Sequence changes in a minibinder against a bacterial phosphatase–NAD+ kinase protein

The target is a bacterial protein annotated as a DSP-PTPase phosphatase fused to an NAD+ kinase domain. Its sequence here may cover just one domain: MVNTIFNFYAYSNKLAAGGQPTEEQIIALKDDGFEAIVSISPTSTKNYLPAEAEVTEKLNLEYVHYPIDCSNLKDNHYHMFKNIMKGLAGKKVFVHCGGNIKSSNLIHMYNVLEHGVSEKESIKELKRIQQPEEKWFDYFKRMGLQGLS

The starting minibinder has 64 residues: MSYEILRTRIDRYGVALDVRVIPDDPDLGDNFVRVYSPAPVDDDDTDEELIAKGRFARLLEAFQ

Modelled complex:
Amino acid sequence: MVNTIFNFYAYSNKLAAGGQPTEEQIIALKDDGFEAIVSISPTSTKNYLPAEAEVTEKLNLEYVHYPIDCSNLKDNHYHMFKNIMKGLAGKKVFVHCGGNIKSSNLIHMYNVLEHGVSEKESIKELKRIQQPEEKWFDYFKRMGLQGLS
Amino acid sequence: MSYEILRTRIDRYGVALDVRVIPDDPDLGDNFVRVYSPAPVDDDDTDEELIAKGRFARLLEAFQ
């Protein structure tokens, strides 16, 4: 069941995010019609799954691994995430990190900046998943959001 | 941005690329991405043929 993935959240029929899935949960993602998995976890993440690339490849899923170290958020981190998501447009995509903190923060930015979602509505959605740290509000403002809390 | 394909790997399920993405601003540093796309593979495919068979074109275009 995909909803057993840690901190799972479905944004639409085409986009969901969560924490690190297990191998069984990756199989469940395939069975639920997901077509691509995007991991933004560094390999040093405590719950990192070493077999993830191999499991996704065996299941005939597209797989993108772009590790982001959020201890030093750079402008290019969002631009790369944006470009990955645009490159997967039209597919049912699951985006994850260790616990859906980075993933949900980046999707918040993506929805507001690229799809014109109201920042007021998007921040309410983000807070159902987690409360962003101050460094993320600073990053939101730096990248062009108002930074509404 | 621009990109450089560092490595092409083939397995029985498809093609994987290790990609270096180079931002226009050199102060941002390089970014490394692994991408995989399922594809049927022929023994005599060149790297260009493997990339085309994989669904990489839209993703690689997005890195430019």

The site centres on a target strand, Glu62 to Tyr66, which pairs with the binder's third strand. On one side, a target helix presents charged Glu57 and Lys58. On the other, a second offers hydrophobic Met80 and Ile84.

All structures and binding effects here come from computational predictions, not measurements. Each candidate is built from and compared with the reference, the best design so far. Residues are the binder's unless identified as the target's.

1. What do Tyr13Asp and Tyr36Arg do to the starting design? Result: Predicted binding is weaker. Tyr13 normally rests against target Glu57 and Lys58, while Tyr36 touches target Glu57 and pairs with target Tyr63. The candidate cannot be placed reliably, so its contacts offer no explanation.

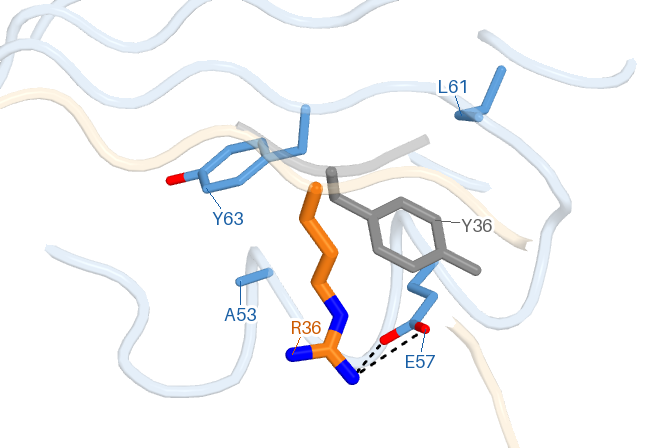
Tyr36Arg, with the old side chain gray, the new one orange, and target Ala53, Glu57, Leu61 and Tyr63 blue. The close-ups each come from a single predicted structure, whose polar contacts are dashed; the discussion ignores those that don't recur across predictions.

2. How do Val35Leu and Arg58Gln fare? Result: Predicted binding is much stronger, and this becomes the reference. Leu35 keeps valine's contact with target Val64. Gln58 retains the hydrogen bond to the target backbone at Ala89 and adds another, plus packing, at target Gly87. Fuller hydrophobic packing and a better fit at the helix end could both contribute.

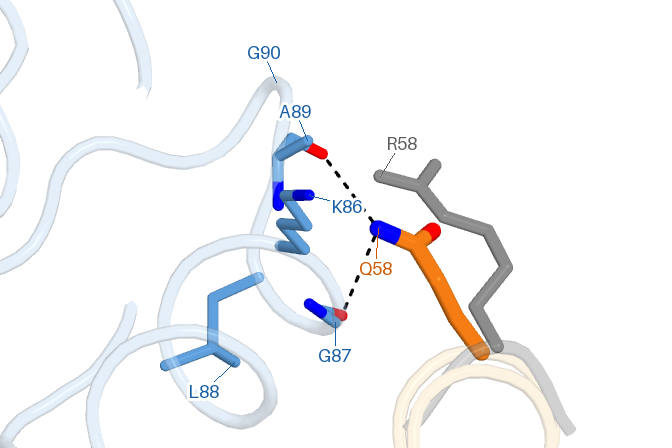
Arg58Gln beside target Lys86 through Gly90.

3. What about Tyr13Met with Arg34Leu? Result: This is expected to be a much weaker binder. In the reference, Tyr13 lies against target Glu54, Glu57 and Lys58, and Arg34 pairs backbones with target His65. No dependable binding arrangement emerges to show what replaces those contacts.

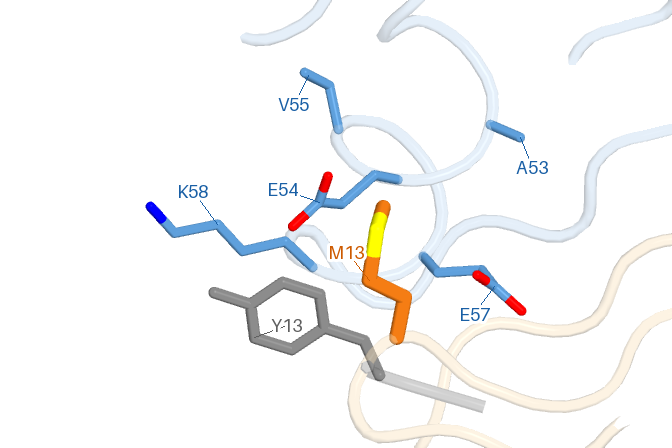
Tyr13Met overlaid on the reference pose, near target Glu54, Glu57 and Lys58.

4. What does Tyr13Gln do alone? Result: It is predicted to be strongly deleterious. Glutamine gives up the packing against target Glu54, Glu57 and Lys58 and only grazes target Asn60. The tyrosine ring probably supplies a broad surface for the carbon-rich stems of those charged side chains.

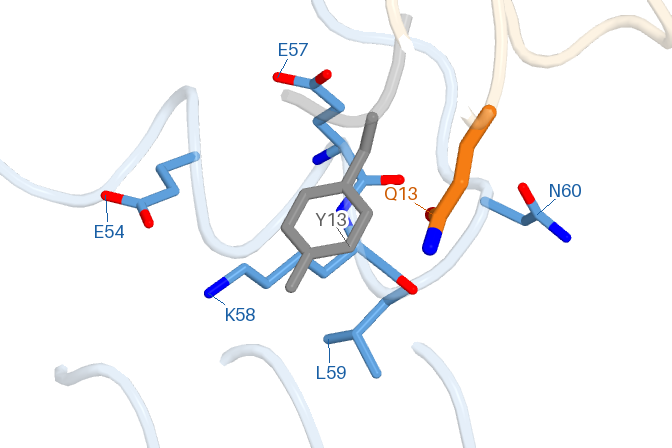
Tyr13Gln with target Glu54, Glu57, Lys58 and Asn60.

5. How does Tyr36Asp plus Arg55Ile compare? Result: Predicted binding is much weaker. The changes remove a ring lying against target Ala53, Glu57 and Tyr63, and a salt bridge to target Glu62. Aspartate might also repel target Glu57, but the candidate's placement is too uncertain to tell.

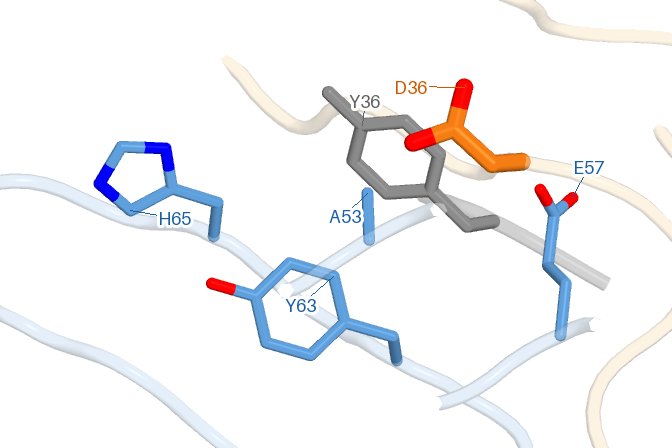
Tyr36Asp overlaid on the reference pose, with target Ala53, Glu57, Tyr63 and His65.

6. What follows from Val15Phe and Leu59Met? Result: The pair is predicted to be strongly deleterious. Val15 brushes target Glu57, whereas Phe15 finds no stable partner. Met59 keeps leucine's contacts with target Gly87 and Leu88 but loses target Ile84. Tyr13 also loses packing, so either flank of the site could be responsible.

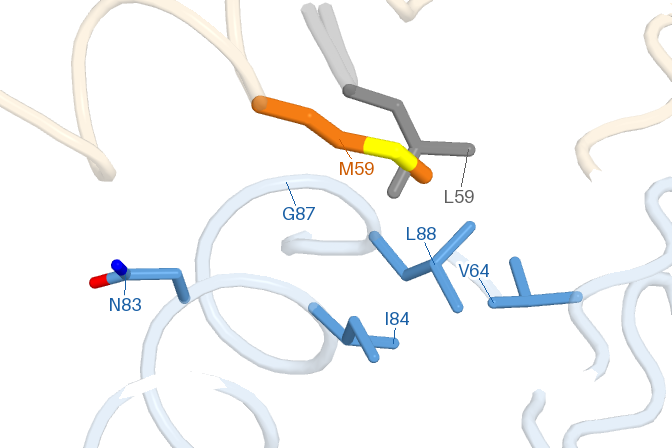
Leu59Met among target Val64, Ile84, Gly87 and Leu88.

7. Does Gly29Pro, in a loop, make a difference? Result: Predicted binding is stronger, and the change is carried forward. Glycine scarcely reaches target Asn76, while proline sits against both it and target Lys74. Asn31 also regains a hydrogen bond to target Asn76. Proline may help by adding surface and stiffening the loop.

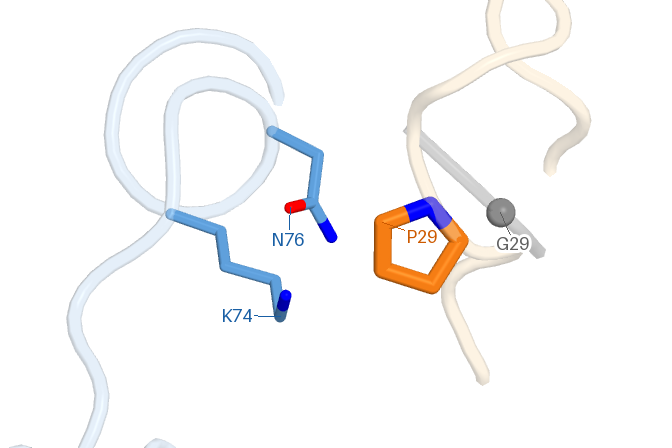
Gly29Pro beside target Lys74 and Asn76.

8. What happens with Asp11Thr and Arg34Thr? Result: This is expected to be a stronger binder and becomes the reference. Asp11 holds a negative charge near target Glu57, whereas Thr11 hydrogen-bonds to it. Thr34 preserves the backbone pairing with target His65. Relief of repulsion is a plausible cause, though neither change is tested alone.

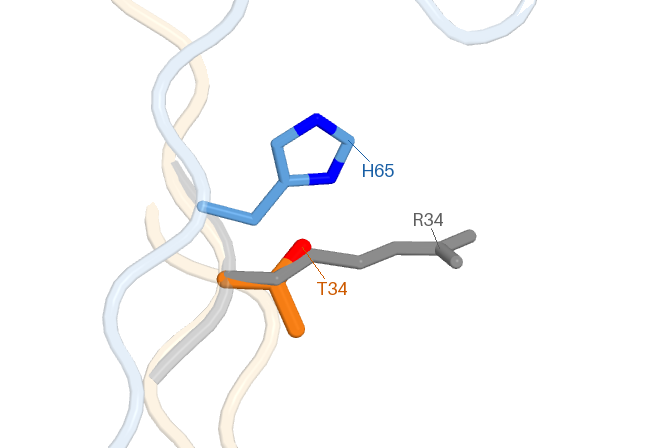
Arg34Thr next to target His65.

9. How does Ala62Gly, in the second helix, fare? Result: It is predicted to be neutral, so the reference stands. Alanine only skims target Asn83, Lys86 and Gly87, and glycine makes a backbone hydrogen bond to target Asn83. The methyl group apparently contributes little.

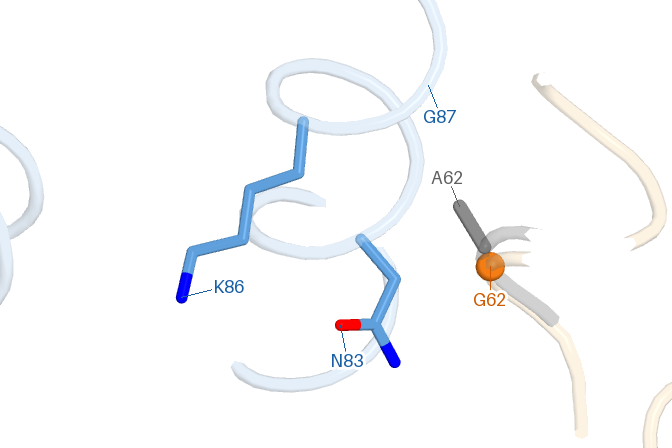
Ala62Gly near target Asn83, Lys86 and Gly87.

10. What do Tyr13His and Phe63Leu do together? Result: Predicted binding is about the same, and neither is kept. Histidine preserves the contacts with target Glu54, Glu57 and Lys58, suggesting that another flat ring can serve. Leu63 still meets target Met80 but lacks phenylalanine's reach to target Asn83 and Ile84.

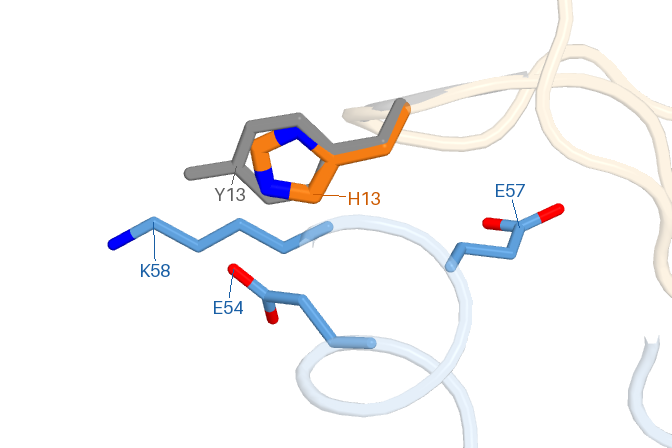
Tyr13His with target Glu54, Glu57 and Lys58.

11. And Ala62Thr? Result: Predicted binding is essentially unchanged, so alanine stays. Threonine replaces alanine's glancing contacts with hydrogen bonds to target Asn83 and packing against target Asn83 and Lys86. Met1 loses its contact with target Asn83, which may offset the additions.

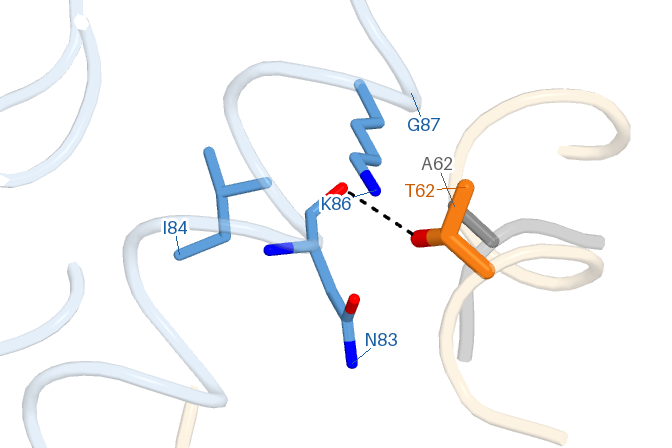
Ala62Thr beside target Asn83, Ile84, Lys86 and Gly87.

12. What is the effect of Tyr36Trp? Result: The change is predicted to be neutral and is not retained. Like tyrosine, tryptophan touches target Ala53, Glu57 and Tyr63 and maintains the strand pairing. The larger ring finds no new partner.

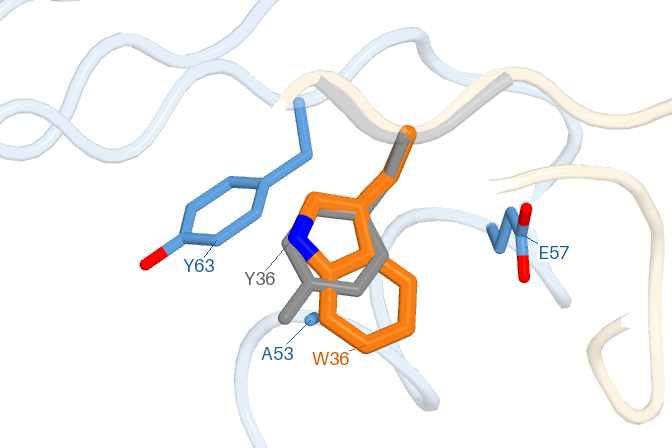
Tyr36Trp with target Ala53, Glu57 and Tyr63.

13. How do Tyr13Asn and Val21Pro compare with the reference? Result: This is expected to be a weaker binder. Asn13 still touches target Glu57 and Lys58 but misses target Glu54. Pro21 keeps valine's contact with target Met80, yet lacks a backbone NH and may strain the second strand. Either change could account for the decline.

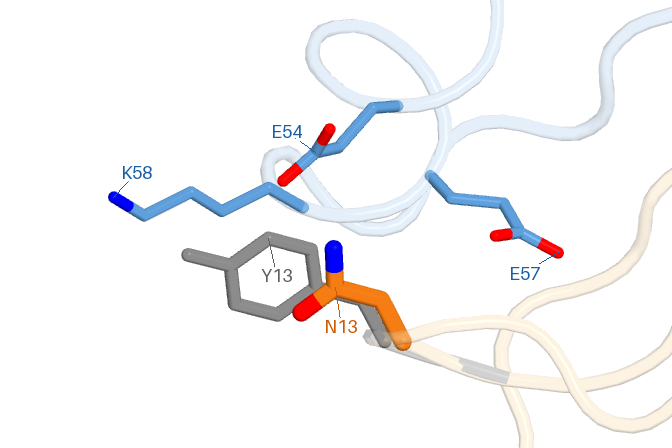
Tyr13Asn near target Glu54, Glu57 and Lys58.

14. What about Phe32Tyr with Val33Leu? Result: Predicted binding holds level, and the reference stays. Either ring at position 32 makes only marginal contact. Leu33 remains on target Tyr66 and trades target Met80 for Ile84, apparently an even hydrophobic exchange.

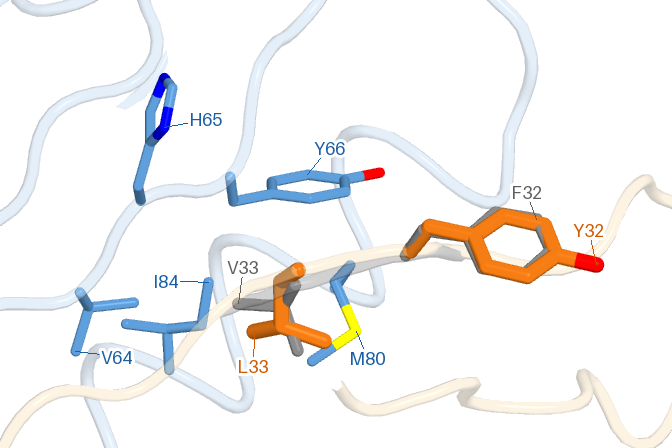
Val33Leu and Phe32Tyr with target Val64, His65, Tyr66, Met80 and Ile84.

15. What happens with Tyr13Lys and Gly14Arg? Result: Predicted binding is far weaker. Where glycine makes little contact, Arg14 forms a salt bridge to target Glu57 and hydrogen bonds to target Ala53 and Thr56. However, Lys13 hardly engages the target, and Arg12 loses its salt bridge to target Glu54. The new bonds seem unable to make up for these losses.

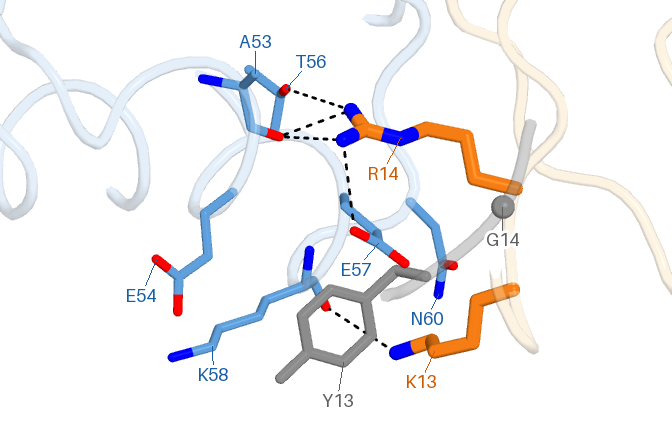
Gly14Arg and Tyr13Lys with target Ala53, Glu54, Thr56, Glu57 and Lys58.

16. How does Tyr36Asn fare alongside Phe63Leu? Result: The pair is predicted to be neutral and is not carried forward. Asn36 loses target Ala53 but hydrogen-bonds to target Glu57 and stays paired with target Tyr63. Leu63 again contacts only target Met80. A ring at position 36 thus appears dispensable.

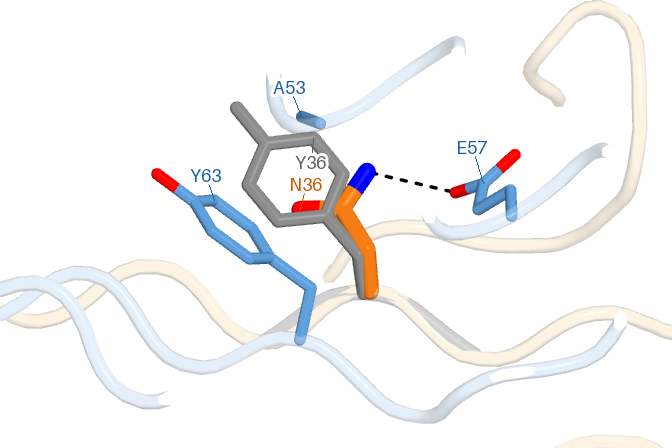
Tyr36Asn beside target Ala53, Glu57 and Tyr63.

17. What do Val33Ser and Leu59Ile bring? Result: This is expected to be a much weaker binder. Ser33 exchanges packing against target Tyr66 and Met80 for a hydrogen bond to the backbone of target His65. Ile59 keeps target Ile84 but loses target Gly87 and Leu88. The binder also shifts position, perhaps because both hydrophobic anchors are diminished.

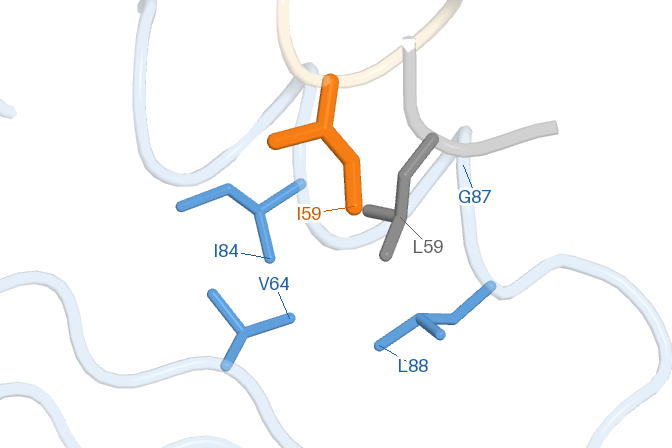
Leu59Ile among target Val64, Ile84, Gly87 and Leu88.

18. Do Asp30Leu and Pro38Trp alter the picture? Result: Predicted binding is similar, and neither is adopted. Position 30 stays at the fringe, near target Asn76. Proline touches target Glu57, Asn60, Leu61 and Glu62, while tryptophan meets only target Asn60. The contacts do not explain why this loss is tolerated.

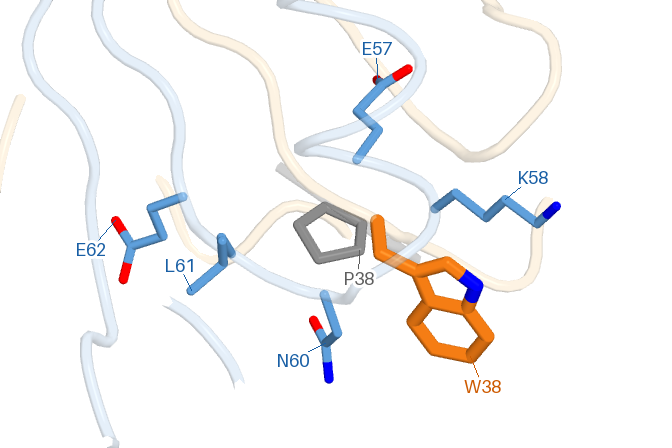
Pro38Trp with target Glu57, Lys58, Asn60, Leu61 and Glu62.

The best design overall is candidate 8, with much stronger predicted binding than the start. It carries Asp11Thr, Gly29Pro, Arg34Thr, Val35Leu and Arg58Gln: MSYEILRTRITRYGVALDVRVIPDDPDLPDNFVTLYSPAPVDDDDTDEELIAKGRFAQLLEAFQ

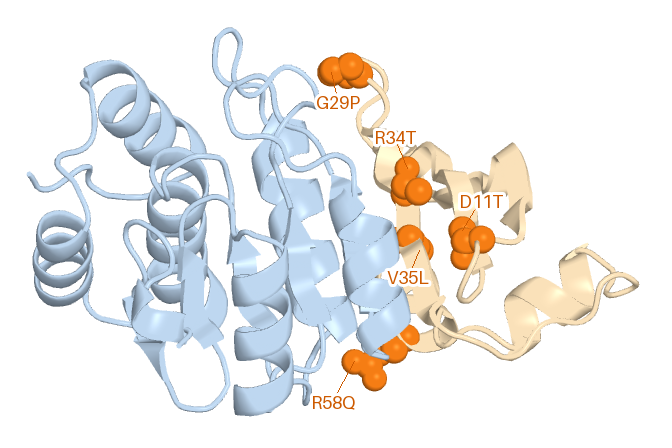
The final complex, with the target pale blue, the binder pale orange and side chains that differ from the start as orange spheres.

So what does this target want? At the centre, the predictions favor a strand whose positions 34 and 36 pair backbones with target His65 and Tyr63. Position 36 accepts tyrosine, tryptophan or asparagine. Hydrophobic residues at 21, 33, 35, 59 and 63 cover target Val64, Tyr66, Met80, Ile84 and Leu88. The favored combination includes leucine at 35 and 59, with glutamine at 58 bonding to the target backbone.

On the flanks, the predictions favor proline at 29, against target Lys74 and Asn76, and a flat ring at 13, tyrosine or histidine, across target Glu54, Glu57 and Lys58. An uncharged hydrogen-bonding residue at 11 appears to suit target Glu57.

The clearest thing to avoid is losing the ring at 13. Charge at 36, serine at 33 and replacements for Leu59 also accompany weaker predicted binding, although each appears only alongside a second change.